# Substitutions in a nanobody designed against Immunity protein 51

The target was Immunity protein 51 from Agromyces, possibly a single domain of it.

Target sequence: MAVFDESANDSTSYPPCVLHDARGESGQVFLAFSETAYTTLGALGYPTDGHAMRSFVIAAREHAGLDGEPDNIVYEAEFDQCFLIIDDLAAADTTASVISRAFDDPSTLERIASAATEHSR

Starting nanobody, numbered sequentially along the chain: DVQLVESGGGLVNPGGSLRLSCAASGRISDTDAVGWFRQAPGKEREFVVAILLEYTFHDAVSLEGRFTISRDNAKNTVYLQINSLRPEDTAVYYCASARPKRGLSVRSRELYDYWGQGTLVTVSS

Computed backbone of the complex, before any changes:
Amino acid sequence: MAVFDESANDSTSYPPCVLHDARGESGQVFLAFSETAYTTLGALGYPTDGHAMRSFVIAAREHAGLDGEPDNIVYEAEFDQCFLIIDDLAAADTTASVISRAFDDPSTLERIASAATEHSR
Amino acid sequence: DVQLVESGGGLVNPGGSLRLSCAASGRISDTDAVGWFRQAPGKEREFVVAILLEYTFHDAVSLEGRFTISRDNAKNTVYLQINSLRPEDTAVYYCASARPKRGLSVRSRELYDYWGQGTLVTVSS
Repeated sequence: MAVFDESANDSTSYPPCVLHDARGESGQVFLAFSETAYTTLGALGYPTDGHAMRSFVIAAREHAGLDGEPDNIVYEAEFDQCFLIIDDLAAADTTASVISRAFDDPSTLERIASAATEHSR
Repeated sequence: DVQLVESGGGLVNPGGSLRLSCAASGRISDTDAVGWFRQAPGKEREFVVAILLEYTFHDAVSLEGRFTISRDNAKNTVYLQINSLRPEDTAVYYCASARPKRGLSVRSRELYDYWGQGTLVTVSS
């Protein structure tokens, strides 16, 4: 059961991101977001649904000079959350790092949220 | 290999409820996608709802809270609760599972490798 210990759930390395490491099974890493991610953006006036979070993540990657929608990331947006399925650890770490650093810098966070607002749902 | 067996279908009156079960042979991992699809007579098989880890995914347009998916890992079973049934919900309901794949959404029929035989839900009109 230690192998099944989904303590591969990592909520501390890249807050507010939550990483689920399934490489021992499907070969993928899953990236979700804590409630704090949504409420922090909401405090700036940014929508807090999953489609808005998808737009935010795309904009955050692009702000860092990355392709917002590369073929190794699948965005699964829902009414209340966004979930990413990522094919490799390096892409997962990079994406989580970019987002975590944005949340650490209020001016960067606001710039990215503003850029994401230009995206349709 | 995984084998999936749906049960719980039947004839119900409009406004009624049903709980469908999808029992799997072997263990379904939390990291596998498990979805429910349905196919009405003469129509394409369409996505209803899926679960992956603790996250659920719905068809955004039509399923506003009437369809709830849940998982019991101990029993290796996934459930679909259907409430407020309408005649247009009449269809064969299929359980499906897959590991996620590059470029394919959990909403995409093409993701799913394993399918059950289906269970018929008929809502009287």

All structures and changes in binding described here were predicted by a computational model, and none was measured.

## Thr31 to Ser

Replacing Thr31 in CDR1 with serine lowered predicted affinity. The threonine had rested against the target's Ala22 and Phe30 and formed a hydrogen bond with its Glu25, whereas serine kept only the Phe30 contact. Both side chains carry a hydroxyl, so threonine's extra methyl group may have filled space and held that hydroxyl in position. The starting design remained the parent.

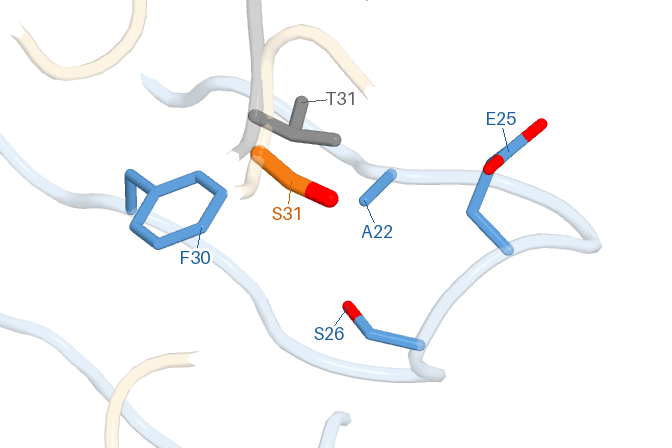
Thr31 to Ser near target Ala22, Glu25 and Phe30, with the old side chain gray, the new one orange and target residues blue. Throughout, dashed lines are the polar contacts of just the one model drawn; the text counts only contacts that most of the models share.

## Pro100 to Leu and Leu104 to Ile

With Pro100 changed to Leu and Leu104 to Ile, both in CDR3, predicted affinity fell. In the parent, Pro100 lay against the target's Phe30 and Ile85 and made a backbone hydrogen bond to its Gln28, while Leu104 only grazed target Val74 and Glu76. The variant could not be placed reliably on the target, and the loss could not be assigned to either substitution.

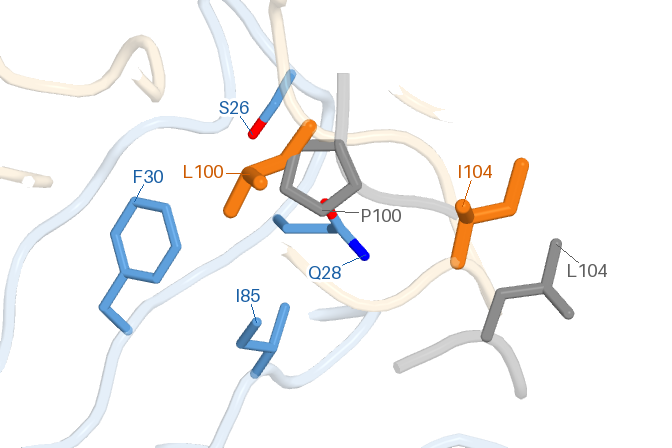
Pro100 to Leu and Leu104 to Ile, with target Gln28, Phe30 and Ile85.

## Tyr55 to Met

Predicted affinity fell sharply when Tyr55 in CDR2 became methionine. The tyrosine had covered the target's Ala32, Gln81 and Phe83, and without it no dependable binding arrangement emerged. Methionine is hydrophobic but narrow and flexible, and it probably could not replace a broad, rigid ring on this surface.

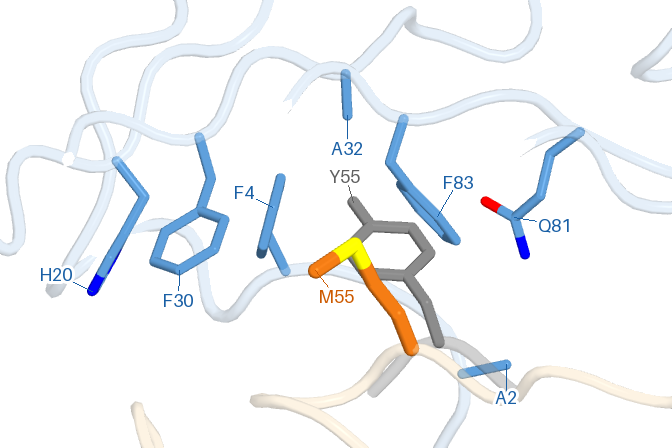
Tyr55 to Met, with target Ala32, Gln81 and Phe83.

## Arg102 to Pro

Changing Arg102 in CDR3 to proline brought a fall in predicted affinity. Arginine had formed salt bridges with the target's Asp71 and Asp87 and also touched its Asn72. Proline lacks the charge and reach to pair with these carboxylates, and it restricts the backbone. Either effect might have contributed, but the modelled complex was too uncertain to distinguish them.

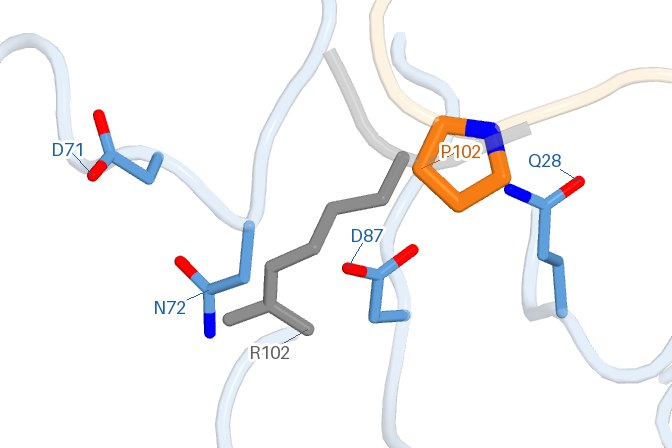
Arg102 to Pro, with target Asp71, Asn72 and Asp87.

## Ser29 to Gly

Substituting glycine for Ser29 in CDR1 left predicted affinity essentially unchanged. The serine's hydrogen bond to target Glu25 disappeared, and glycine made no lasting contact in its place. A hydrogen bond exposed to water often contributes little, which may have been the case here. The parent kept its serine.

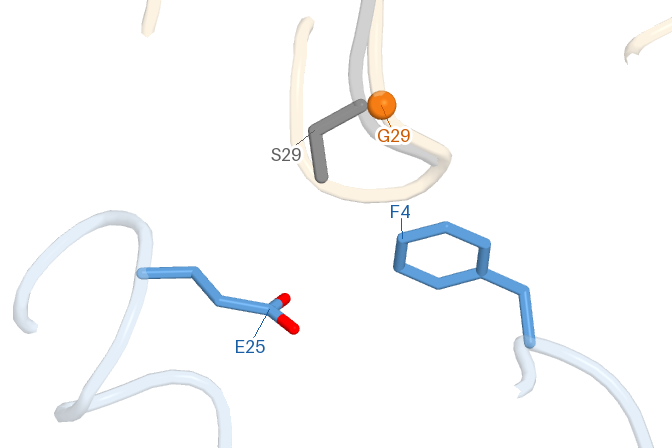
Ser29 to Gly, with target Phe4 and Glu25.

## Leu52 to Ile

Predicted affinity rose when Leu52 in CDR2 was replaced by isoleucine. Leucine had contacted Phe30, Phe83 and Ile85, a hydrophobic patch on the target's strands, and isoleucine kept the phenylalanines but not Ile85. Elsewhere, the binder's Tyr55 reached target His20 and its Glu64 met target Phe79, while its Leu53 lost touch with target Phe83.

Isoleucine branches closer to the backbone than leucine, so it may have adjusted how CDR2 settled on the patch while keeping the position nonpolar. The contacts alone did not establish the cause. This variant became the parent.

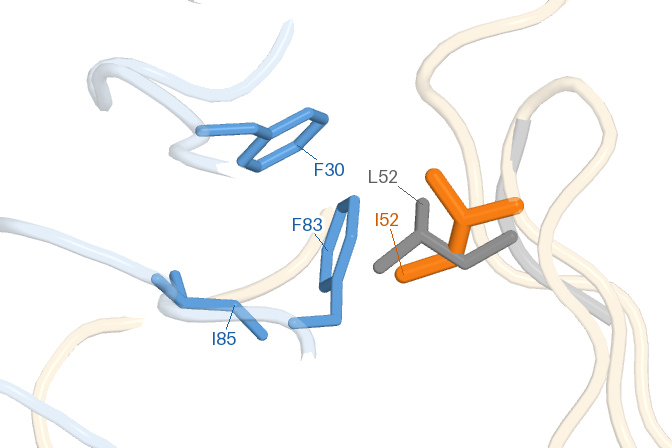
Leu52 to Ile, with target Phe30, Phe83 and Ile85.

## Pro100 to Leu

Made alone in the Ile52 parent, the substitution of Pro100 to Leu reduced predicted affinity. Leucine touched the target's Phe30 and Ile85 just as proline had, but the nanobody sat differently, with its Arg27 forming a salt bridge to target Asp5 and its Asp30 meeting target Asp5 and Glu6. Removing the proline ring may have altered the shape of CDR3 in this background, and the new contacts evidently did not compensate.

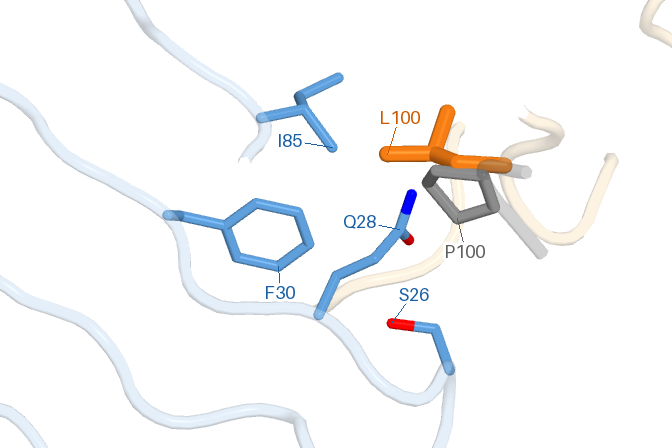
Pro100 to Leu, with target Gln28, Phe30 and Ile85.

## Ile52 to Glu and Arg99 to Gln

A steep fall in predicted affinity followed the changes of Ile52 to Glu in CDR2 and Arg99 to Gln in CDR3. No reliable complex was obtained. Ile52 had lain against the target's Phe30 and Phe83, whereas Arg99 had only skimmed its Gly24 and Glu25. Burying a carboxylate against aromatic rings is costly, making Glu52 the likelier cause, although neither substitution was tested separately.

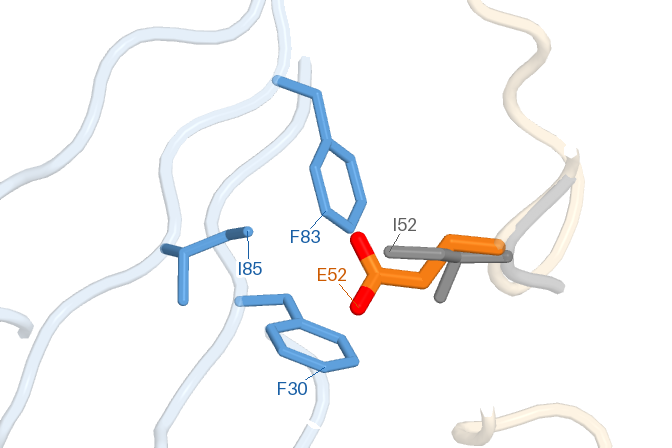
Ile52 to Glu, with the variant superimposed on the parent's pose, beside target Phe30, Phe83 and Ile85.

## Leu53 to Tyr and Val106 to Ile

The variant combining Leu53 to Tyr in CDR2 with Val106 to Ile in CDR3 fell in predicted affinity. Tyrosine preserved leucine's contacts with target His20 and Phe30. Isoleucine preserved valine's contact and backbone hydrogen bond with target Glu76, and also reached target Ile85. These contacts did not explain the decline, but they showed that larger side chains touching more of the target need not improve a design.

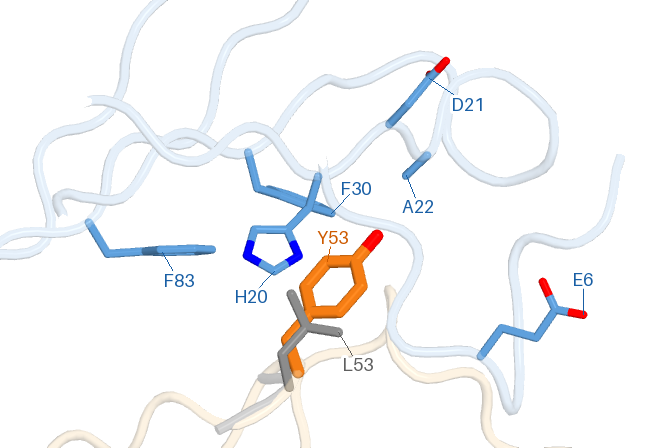
Leu53 to Tyr, with target His20, Phe30 and Phe83.

## Gly103 to Tyr

Putting tyrosine in place of Gly103 in CDR3 caused predicted affinity to fall heavily. Glycine had been in marginal contact with target Val74, and the much larger tyrosine found no consistent partner. The nanobody moved, bringing CDR1 against the target's Phe4 and Asp5, while binder Ile52 left target Phe30 and binder Glu64 left target Phe79. The loop probably needed either the small size of glycine or its unusual backbone freedom.

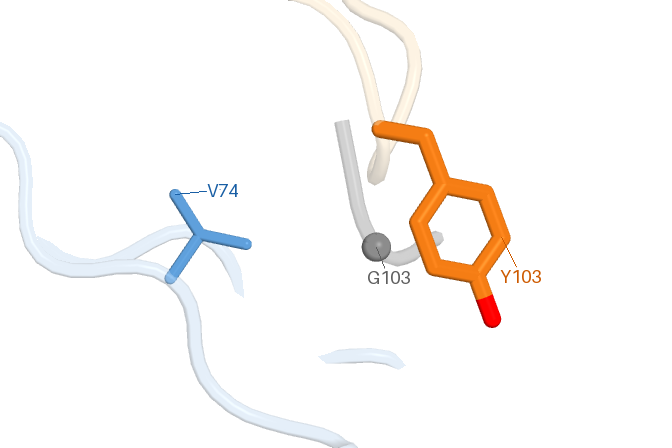
Gly103 to Tyr, with target Val74.

## Tyr55 to Thr and Ser105 to Tyr

Predicted affinity fell far below the parent's when Tyr55 in CDR2 became Thr and Ser105 in CDR3 became Tyr. The model could not settle on a position for this variant. In the parent, Tyr55 had hydrogen-bonded to target His20 and spanned target Ala32, Gln81 and Phe83, while Ser105 had hydrogen-bonded to target Glu76.

Both positions kept a hydroxyl, but at very different distances from the backbone. Threonine was probably too short to cover the same surface, and tyrosine may have been too bulky beside the glutamate. Their separate effects remained unknown.

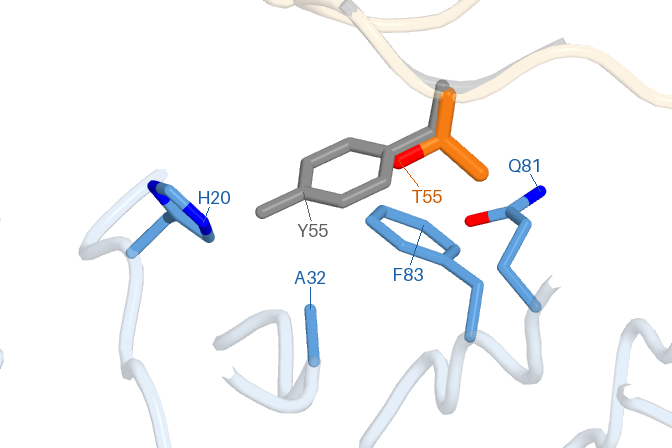
Tyr55 to Thr, with the variant superimposed on the parent's pose, beside target His20, Ala32, Gln81 and Phe83.

## Leu53 to Gln and Arg107 to Val

Together, Leu53 to Gln in CDR2 and Arg107 to Val in CDR3 produced a large fall in predicted affinity. Leu53 had offered a nonpolar surface to the target's His20 and Phe30. Arg107 had formed salt bridges with target Glu76 and Glu78 and a hydrogen bond to the backbone of target Ala77. The variant thus put a polar amide on a largely hydrophobic surface and removed a positive charge from an acidic one. Either could have been responsible, and no trustworthy structure was available to separate them.

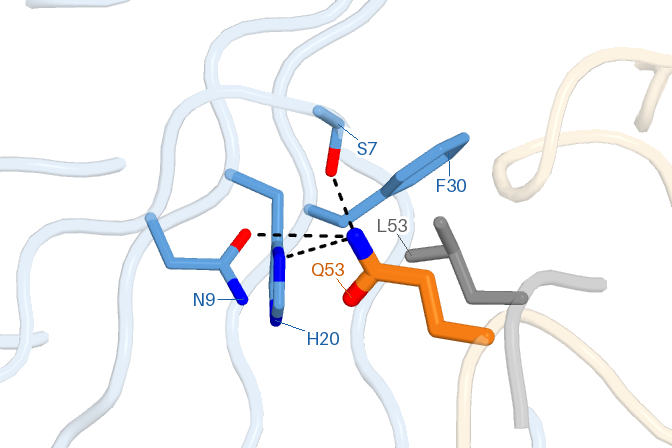
Leu53 to Gln, with target His20 and Phe30.

## Ala98 to Ser and Pro100 to Leu

When Ala98 became Ser and Pro100 became Leu in CDR3, predicted affinity rose sharply. Neither alanine nor serine at position 98 made persistent contact with the target. Leu100 kept proline's contact with target Ile85, traded target Phe30 for Gln28, and formed a hydrogen bond between its own backbone and that of target Glu25. The neighboring binder residue Lys101 also came to rest against that glutamate.

Contacts shifted beyond CDR3 as well. The binder's Tyr55 and Phe57 now met target Phe30, while its Thr31 lost that ring, its Ile52 lost target Phe83 and its Tyr55 lost target Gln81.

Leu100 alone had lowered predicted affinity in the same parent, so Ser98 made the difference in its presence. Serine may have supported a loop shape that let Leu100 reach the target's backbone. Because Ser98 was not tested alone, the gain was credited to the pair. This variant became the parent.

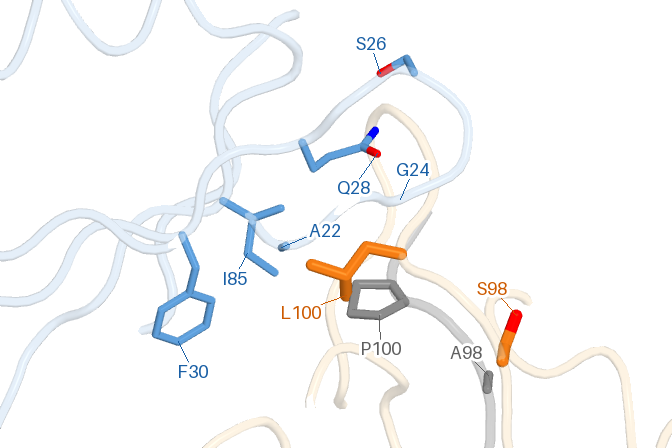
Ala98 to Ser and Pro100 to Leu, with target Gln28, Phe30 and Ile85.

## Thr31 to Val and Arg107 to Met

Substituting Val for Thr31 in CDR1 and Met for Arg107 in CDR3 sent predicted affinity sharply down. Valine touched the target's Ala22, Glu25 and Phe30 but lacked the hydroxyl to reproduce threonine's hydrogen bond to the Ala22 backbone. Methionine kept none of arginine's interactions with target Glu76, Ala77 and Glu78.

The nanobody also changed position. Its Tyr55 and Phe57 left target Phe30, and its His58 lost a backbone hydrogen bond to target Glu78. Added nonpolar contact apparently could not replace the polar interactions, although the cost of each substitution was unresolved.

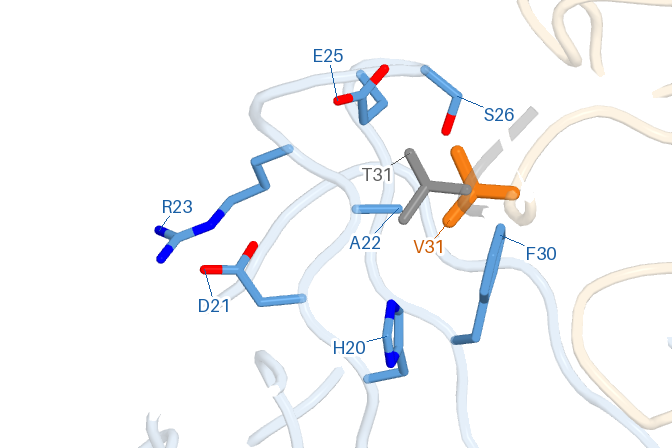
Thr31 to Val, with target Ala22, Glu25 and Phe30.

## Glu54 to Asn and Arg102 to Ile

Predicted affinity fell markedly with Glu54 changed to Asn in CDR2 and Arg102 to Ile in CDR3. Glu54 had only brushed target His20, and asparagine made no stable contact. Isoleucine lay against target Ile85 and Asp87 but could not form arginine's salt bridge with the aspartate.

The binder's CDR1 again moved onto target Phe4 and Asp5, and its Thr31 and Arg99 lost their hydrogen bonds to the target backbone from Ala22 to Gly24. Losing the arginine was a plausible cause, consistent with the proline variant, but a contribution from Asn54 could not be excluded.

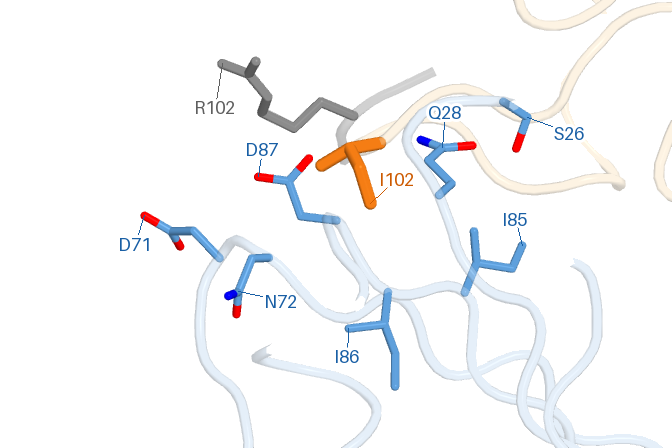
Arg102 to Ile, with target Asp71, Ile85 and Asp87.

## Tyr55 to Met in the Ser98 and Leu100 parent

Changing Tyr55 to Met in this parent made predicted affinity fall steeply. Here the tyrosine had contacted the target's His20, Phe30, Ala32 and Phe83 and hydrogen-bonded to the histidine. Methionine offered neither a ring nor a hydroxyl, and the variant had no well-defined placement. The same result in the starting design suggested that dependence on this tyrosine had survived the changes around it.

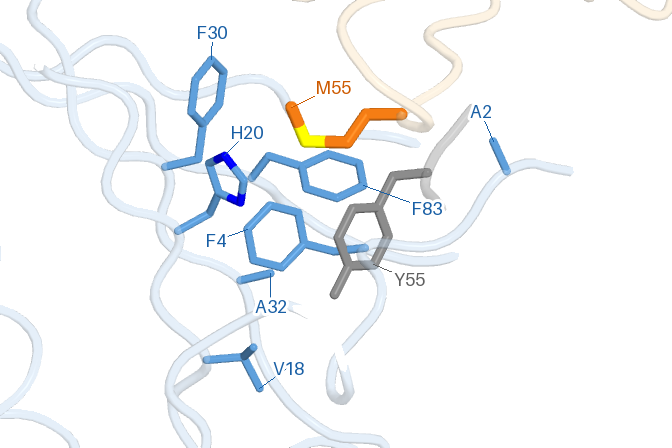
Tyr55 to Met, with target His20, Phe30, Ala32 and Phe83.

## The resulting design

The best design carried Leu52 to Ile, Ala98 to Ser and Pro100 to Leu. Its predicted affinity was far above that of the starting nanobody, and its interface was modelled with confidence.

Final sequence: DVQLVESGGGLVNPGGSLRLSCAASGRISDTDAVGWFRQAPGKEREFVVAIILEYTFHDAVSLEGRFTISRDNAKNTVYLQINSLRPEDTAVYYCASSRLKRGLSVRSRELYDYWGQGTLVTVSS

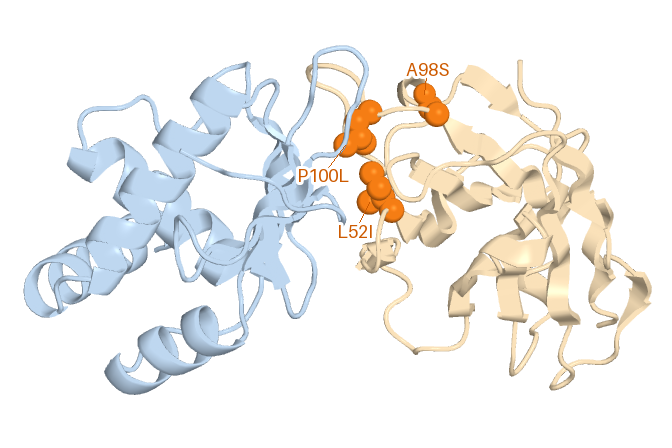
The final complex, with the target pale blue, the binder pale orange and the side chains that differ from the start shown as orange spheres.

## What the predictions favored

On the target's strand surface around His20, Phe30, Ala32 and Phe83, the predictions favored nonpolar and aromatic side chains, supplied by the binder's Ile52, Leu53, Tyr55 and Phe57. Tyr55 had the clearest support, probably because its ring covered the patch while its hydroxyl could reach the histidine. Variants with a charged or polar residue at binder position 52 or 53 fared poorly, though each carried another substitution.

At the acidic sites, the predictions favored keeping binder Arg102 opposite target Asp87 and binder Arg107 opposite target Glu76 and Glu78. Every variant lacking either arginine fell in predicted affinity. The binder's Ser105 and the backbones of its His58 and Val106 added hydrogen bonds to the same glutamates.

Along the target loop from Ala22 to Glu25, the best design bonded to the backbone through its Thr31, Arg99 and Leu100. Threonine was preferred to serine at position 31, and Leu100 was favored only when accompanied by Ser98. The binder's Asp113 remained close to the like charge of target Glu25, a possible weakness that was not tested.

The predictions argued against removing the binder's Tyr55 ring, neutralizing Arg102 or Arg107, or placing a bulky residue at Gly103. They also gave no reward for extra contacts as such: each variant that drew CDR1 toward the target's Asp5 had lower predicted affinity than its parent.